The target was a thioredoxin-dependent peroxiredoxin from Alphaproteobacteria, or possibly one domain of it: MTLLAAGDTAPHVTLPRDGGEIVNLGDFAGKNVVLYFYPRDDTSGCTKEAIDFTQNLAEFDALNAVVLGVSKDPVKKHDKFVAKHDLKIALLADTDSDVCERYGVWVEKKMYGKTHMGIERATFLIGPDGKIKQIWRKVRVPGHVDAVLEALRA

The starting design was an 83-residue minibinder: MSYYYNPRLQRRLNRFMRRLRRLRRRLSRRALRELAGAFLFEIYMEDPEFYDYILRNRYYRRFFRRFGVRIVNADDGDYDEYP

This is the structural model for those sequences.
Amino acid sequence: MTLLAAGDTAPHVTLPRDGGEIVNLGDFAGKNVVLYFYPRDDTSGCTKEAIDFTQNLAEFDALNAVVLGVSKDPVKKHDKFVAKHDLKIALLADTDSDVCERYGVWVEKKMYGKTHMGIERATFLIGPDGKIKQIWRKVRVPGHVDAVLEALRA
Amino acid sequence: MSYYYNPRLQRRLNRFMRRLRRLRRRLSRRALRELAGAFLFEIYMEDPEFYDYILRNRYYRRFFRRFGVRIVNADDGDYDEYP
Repeated sequence: MTLLAAGDTAPHVTLPRDGGEIVNLGDFAGKNVVLYFYPRDDTSGCTKEAIDFTQNLAEFDALNAVVLGVSKDPVKKHDKFVAKHDLKIALLADTDSDVCERYGVWVEKKMYGKTHMGIERATFLIGPDGKIKQIWRKVRVPGHVDAVLEALRA
Repeated sequence: MSYYYNPRLQRRLNRFMRRLRRLRRRLSRRALRELAGAFLFEIYMEDPEFYDYILRNRYYRRFFRRFGVRIVNADDGDYDEYP
């Protein structure tokens, strides 16, 4: 398996979002797309990340960018997560699809001697032409949203 | 209704902690560590929000450390292998 790199065409995305509407990555041609992957709704790190993106949406809009979050949580869990924290970004449910796999972020993790599959926290900055401009892997949430904004300004 | 309130899991946690204290004199340090790790893994898989509550609580972190377990941040992609 070869990991995605800057310059690659972003793999297609067709997923339901919070609220149930289907989102297609191709609908954002002509815009920058911040496609970020996070482990699970309702954990503190994932909550902080989503709130940080929400709080900076005006700056993303000014840079012609949309923000999409992806996890394996189902739409109903996304609905609750959005309502709980007043999130303003679209959260895509990869519950029954393989978007996380295609982006290479569905990985084996080890926790207390137990192996399980999980999402590696990662962010893909996709340009208006649908090509990946920058990738952050193994993301730590503090300062991350600001780093993405800096990359968009560059 | 509180998103962190889970009385069933709180009772389960309380019972487990009492069980570990009773077993401390009967089991090896490795066996106690393995029991505690397995419990925390089960909680994470069942309710990651309750797991995060345990992780953020200094009393619980100190308790599990006495049994050889550092509670890991489940949001991070890389965990040190449990020894």

The site on the target included a loop and the start of a helix from Pro39 to Cys46, two strands joined by a turn at Tyr112 and Gly113, and loops bearing Arg121 and Arg140. The binder met it with its second and third helices and a long, acidic C-terminal loop. All structures and outcomes described here were computed predictions, and none came from an assay. Mutations refer to the binder, and each candidate was compared with the parent, the best design up to that point.

## Candidate 1

The combination of L40F, I71F and Y82W ranked worse than the parent. Phe40, in the binder's second helix, still lay against the target's Tyr112, and loop position 71 only grazed it either way. Trp82, however, lost the packing that Tyr82 had made there. The binder's Val69 also left Tyr112, and its Val72 lost a backbone hydrogen bond to it, suggesting that the larger side chains together disturbed the fit around this ring.

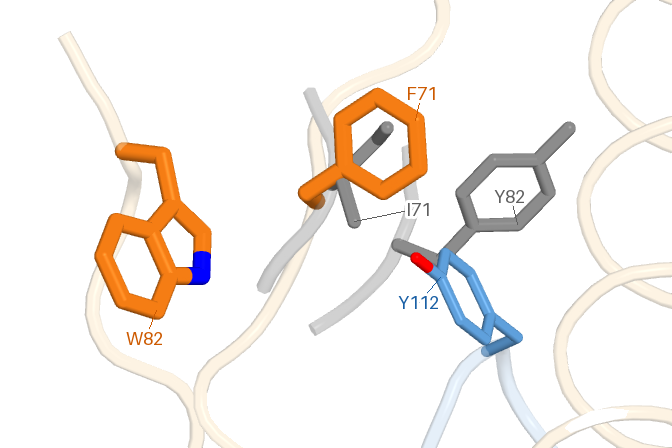
Y82W and I71F near the target's Tyr112, with old side chains in gray, new ones in orange and target residues in blue. These views use one predicted model apiece and draw its polar contacts as dashes; the text counts only contacts that most of the models share.

## Candidate 2

With L40K, F41G and G77A, the binder was far less likely to bind, by the model. No reliable complex emerged. In the parent, Leu40 rested on the target's Tyr112 and Phe41 on its Met111, Lys114 and His116, while Gly77 was peripheral. Charging one nonpolar contact and deleting the next plausibly dismantled the second helix's binding face, although the three effects could not be separated.

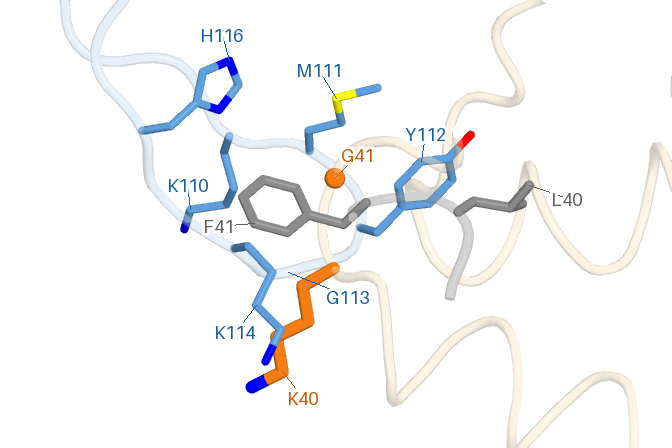
F41G and L40K beside the target's Met111, Tyr112, Lys114 and His116.

## Candidate 3

R56W, Y79F and E81V left predicted affinity about where it was. In the binder's third helix, Trp56 gave up arginine's hydrogen bond to the target's Ser44. In its loop, Phe79 lost tyrosine's packing against target residues Lys109 to Met111, and Val81 lost a marginal contact with Lys110. These interactions appeared dispensable, or were offset by a new bond from the binder's Asp52 to the Ser44 backbone.

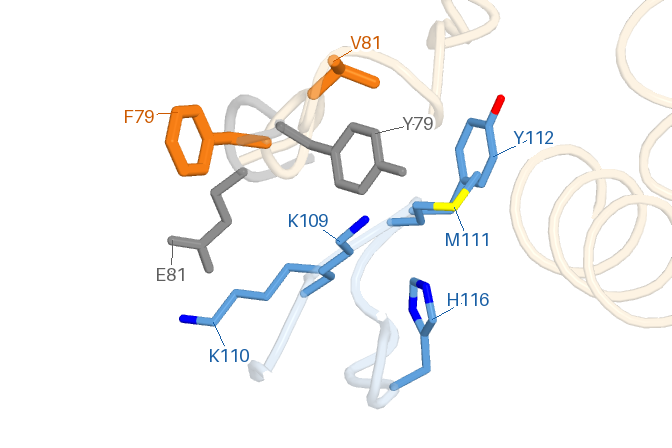
Y79F and E81V with target residues Lys109 to Tyr112 and His116.

## Candidate 4

Predicted affinity fell sharply with F41I and Y51R, and the binder could not be placed with confidence. Both of the original rings had packed on the target's Met111, and Tyr51, in the third helix, had also packed against and hydrogen-bonded to its Tyr112. Isoleucine lacks phenylalanine's reach and flat face, and arginine brings charge to a largely nonpolar contact. Either could have been responsible.

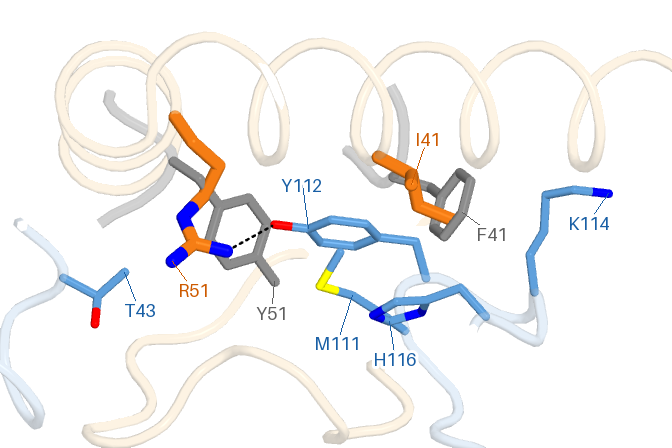
F41I and Y51R among the target's Thr43, Met111, Tyr112, Lys114 and His116.

## Candidate 5

Together, D52H, D75Q and G77W were expected to hurt binding severely. The model found no convincing pose. The parent's Asp52 had hydrogen-bonded to the target's Ser44, and its Asp75 to Thr43 and the Gly45 backbone, with a salt bridge to Arg121 as well. Small carboxylates suit the hydroxyls and backbone amides at the start of a helix, so their removal was a likely cause, though the bulk of Trp77 may have contributed.

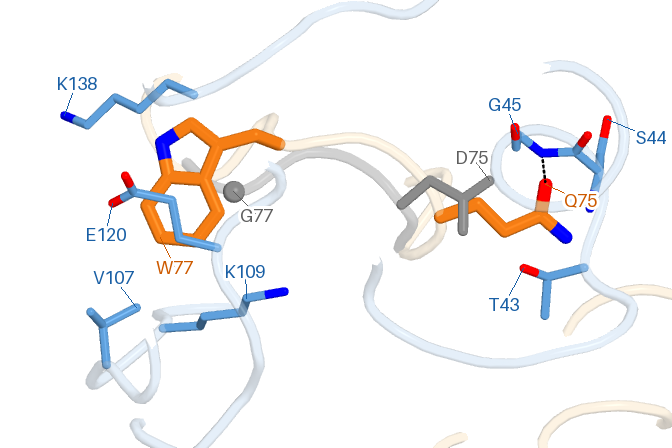
D75Q and G77W near the target's Thr43, Ser44, Gly45, Lys109 and Lys138.

## Candidate 6

Y3I with A74S ranked about level with the parent. Position 3, near the binder's N-terminus, had no lasting contact with the target in either form. Ser74 sat against the target's Met111 as alanine had, so this loop position seemed to accept a small polar residue. A new backbone hydrogen bond from the binder's Asp75 to the target's Arg121 brought no evident benefit.

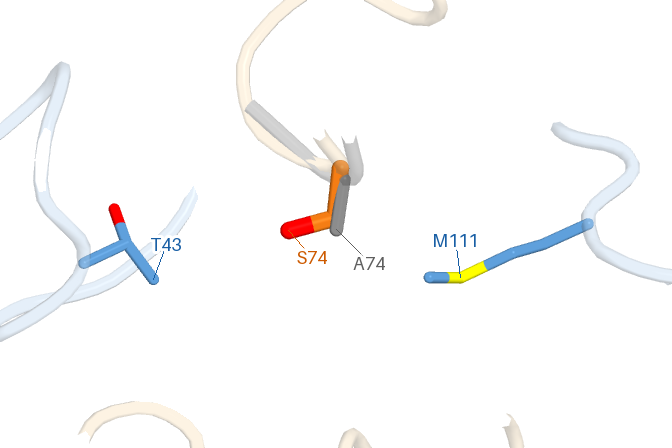
A74S beside the target's Thr43 and Met111.

## Candidate 7

The pair R56Q and V72M made little difference to predicted affinity. Gln56 lost the hydrogen bond to the target's Ser44, again suggesting that this bond mattered little. Met72 kept valine's packing on the target's Met111 and Tyr112, along with the backbone hydrogen bond to Tyr112. The longer nonpolar side chain evidently fitted without adding anything.

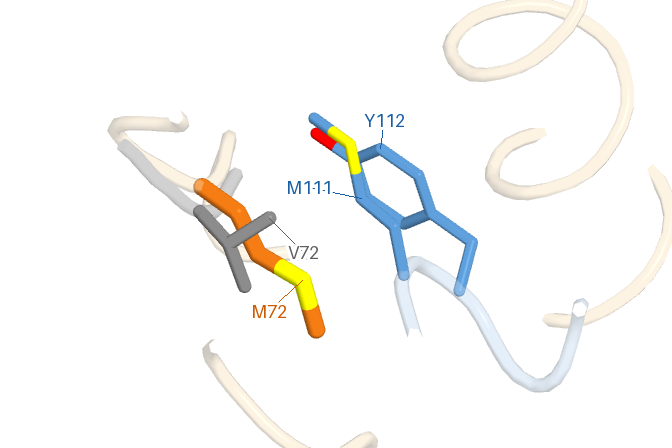
V72M next to the target's Met111 and Tyr112.

## Candidate 8

F41Y and Y44F, both in the second helix, raised predicted affinity, and this candidate became the parent. Tyr41 kept a ring against the target's Met111 and Lys114, reached Tyr112, and formed hydrogen bonds to His116 and the Thr115 backbone. Phe44 stayed on Met111 and exchanged tyrosine's contacts with the target's Arg40 for packing on His116. Further away, the binder's Asp75 gained a salt bridge to Arg40 but lost its bond to the Gly45 backbone.

The hydroxyl at position 41 offered an attractive explanation, since it could satisfy polar groups along the strand while the ring preserved the packing. Neither mutation was tested alone, however, so the gain belonged to the pair.

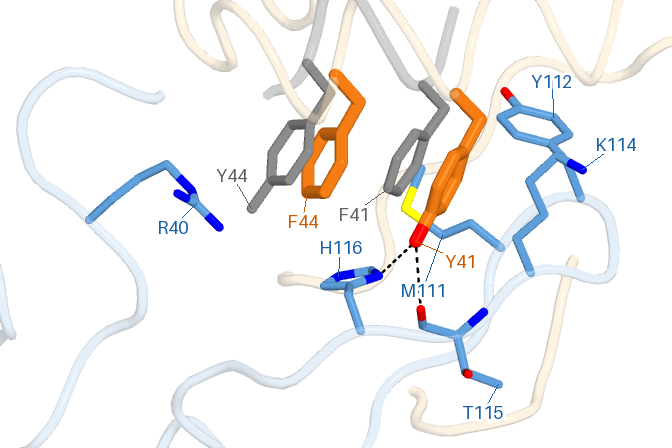
F41Y and Y44F with the target's Arg40, Met111, Tyr112, Lys114, Thr115 and His116.

## Candidate 9

With E49Q, R70Q and Y79M, the ranking hardly moved. Gln49, in the third helix, removed a negative charge from beside the target's Asp42 and hydrogen-bonded to the Asp41 backbone. In the loop, Gln70 stayed at the fringe of the target's Tyr112, and Met79 lost tyrosine's contact with Lys109. Any benefit from relieving the repulsion was apparently small or cancelled by losses elsewhere.

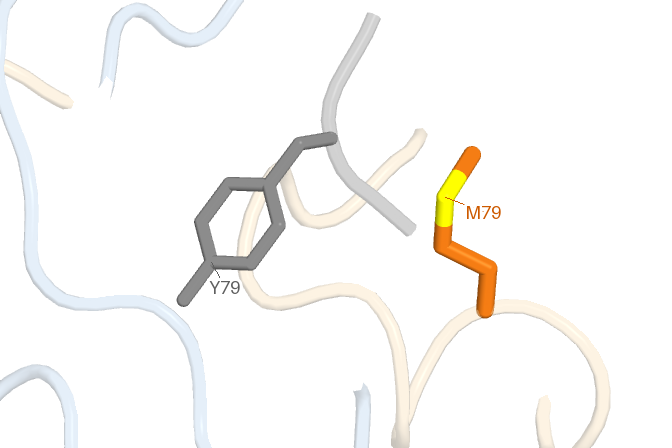
Y79M, with no target residue near enough to be drawn.

## Candidate 10

A candidate carrying D76P, D78I and Y82F was about as likely to bind as the parent, by the model. The pose nevertheless shifted. Position 76 remained marginal, Ile78 traded a salt bridge with the target's Arg140 for packing on Gly45 and Lys48, and Phe82 lost tyrosine's hydrogen bond to the Tyr112 backbone. The binder's Asp75 switched its salt bridge from the target's Arg40 to Arg121. The loop thus seemed to have several comparable arrangements available.

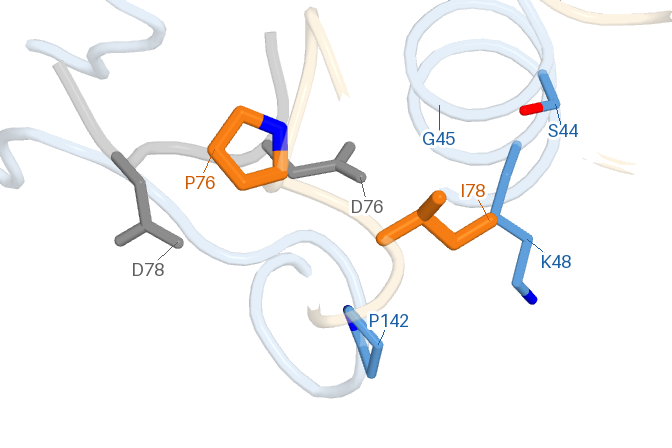
D78I and D76P near the target's Ser44, Gly45, Lys48 and Pro142.

## Candidate 11

On its own, L40E caused a steep fall in predicted affinity. No dependable pose remained. Leucine had packed against the target's Tyr112, and a carboxylate there would probably have had to shed water without finding a compensating partner. This single mutation showed how sensitive the position was, and made L40K a plausible contributor to the result for candidate 2.

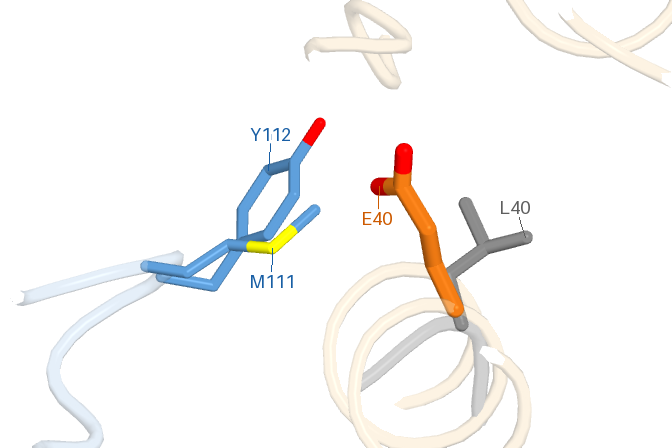
L40E beside the target's Met111 and Tyr112.

## Candidate 12

L40I, Y79L and D80T were jointly expected to hurt. Ile40 still touched the target's Tyr112, Leu79 replaced packing on Lys109 with a backbone hydrogen bond to Lys110, and Thr80 remained peripheral. Meanwhile, the binder's Tyr41 lost its bond to the Thr115 backbone, Phe44 left His116, and Val72 lost its bond to Tyr112. Isoleucine's branching close to the backbone may have unsettled the helix against the target, but the loop mutations could not be excluded.

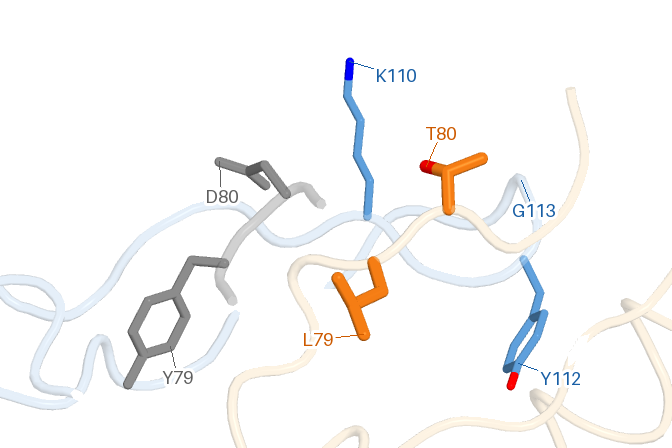
Y79L and D80T near the target's Lys110, Tyr112 and Gly113.

## Candidate 13

The single mutation D76E was essentially neutral for predicted binding. Aspartate at this loop position had only brushed the target's Arg121, Val139 and Arg140, whereas the longer glutamate formed a salt bridge with Arg121. An ion pair on a flexible loop may gain little over leaving both charges in water.

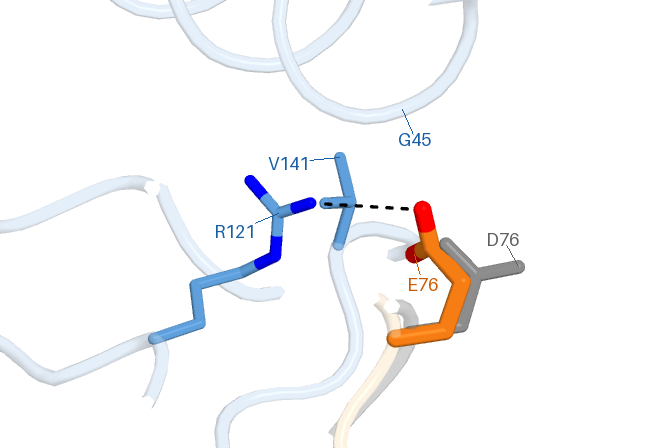
D76E with the target's Gly45, Arg121 and Val141.

## Candidate 14

G77D was expected to help, and it was carried forward in the new parent. Glycine had made no persistent contact, whereas Asp77 hydrogen-bonded through its backbone to the target's Arg140. The binder's Tyr79 also came to lie on Arg140, while its Tyr82 lost the bond to the Tyr112 backbone. Because the new bond did not involve the side chain, the contacts explained the gain only partly. Aspartate may have restricted the loop's flexibility or complemented the surrounding positive charge.

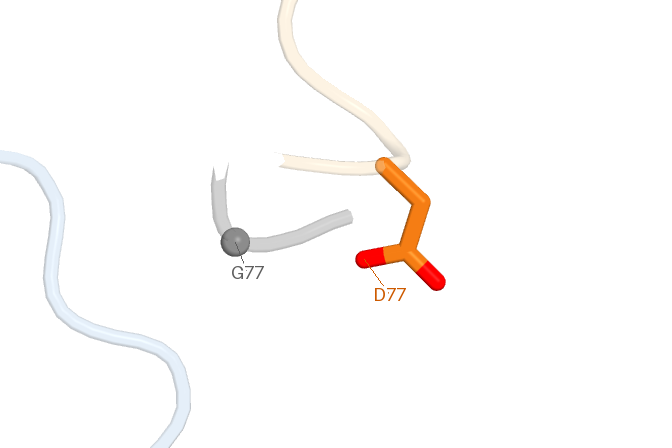
G77D, shown without target residues because none lay close enough.

## Candidate 15

Adding N14R, L55F and D76E produced a design that ranked better, and it replaced the parent. Neither position 14, in the first helix, nor position 55, in the third, contacted the target steadily before or after. In this parent Asp76 had paired with the target's Arg121, whereas Glu76 packed against Arg140 and formed a salt bridge with it. The binder's Asp77 gained packing on the target's Glu120 and Lys138.

D76E had been neutral in candidate 13, so it could not simply take the credit. It may have become useful beside Asp77, or the other two mutations may have acted through the binder's fold.

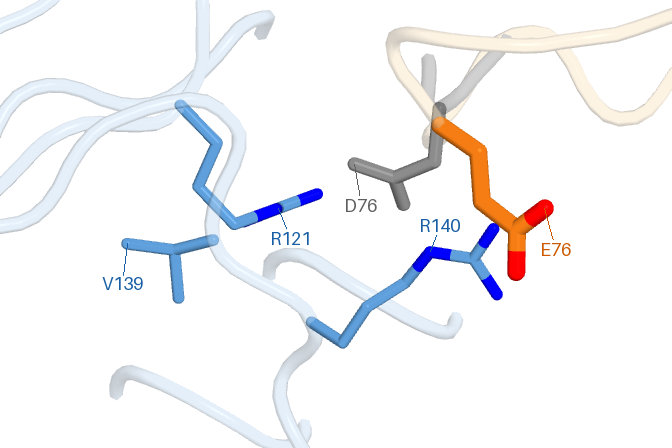
D76E beside the target's Arg121, Val139 and Arg140.

## Candidate 16

Predicted affinity stayed much the same with S2P, and the parent was retained. Neither serine nor proline at this N-terminal position made a stable contact with the target, consistent with the lack of effect.

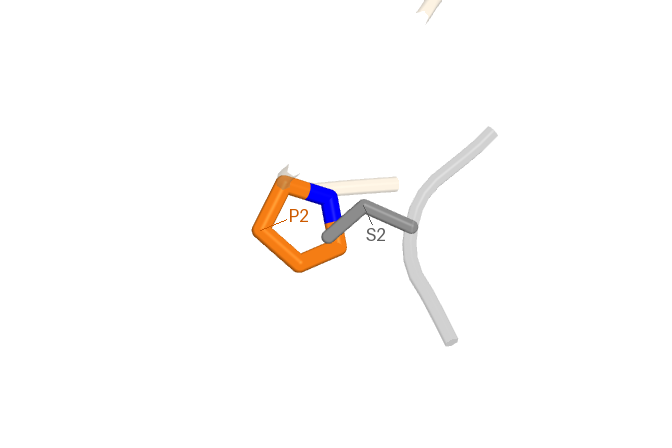
S2P, with no target residue in drawing range.

## The resulting design

Candidate 15 was the best design overall. It carried N14R, F41Y, Y44F, L55F, D76E and G77D, ranked far better than the starting design, and had a confidently predicted interface.

Its sequence was: MSYYYNPRLQRRLRRFMRRLRRLRRRLSRRALRELAGAFLYEIFMEDPEFYDYIFRNRYYRRFFRRFGVRIVNADEDDYDEYP

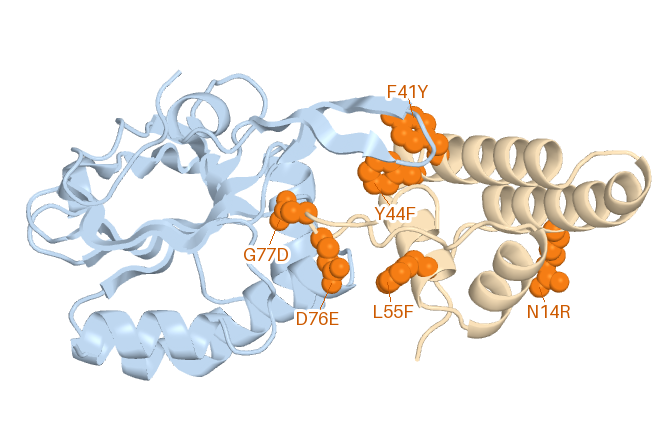
The whole final complex, with the target in pale blue, the binder in pale orange and side chains that differ from the start as orange spheres.

The predictions favored a nonpolar and aromatic cluster around the target's Met111, Tyr112 and His116. On the binder, this meant leucine at 40, tyrosine at 41 to reach the Thr115 backbone and His116, phenylalanine at 44 and tyrosine at 51. Valine or methionine served at 72, and a small residue at 74.

They also favored acidic residues across the rest of the site. The binder's Asp52 and Asp75 engaged the target's Thr43 to Gly45, with Asp75 also pairing with Arg40. In the final model, its Glu76, Asp77 and Asp78 formed salt bridges with the target's Arg140, Lys109 and Lys138, respectively, though only Asp77 was shown to help by itself. Binder positions 2, 3, 56 and 79 tolerated substitution.

The clearest thing to avoid was a negative charge at position 40. Other replacements of Leu40, loss of the rings at 41 and 51, and removal of the carboxylates at 52 and 75 were also disfavored by the model, although these were tested only in combinations.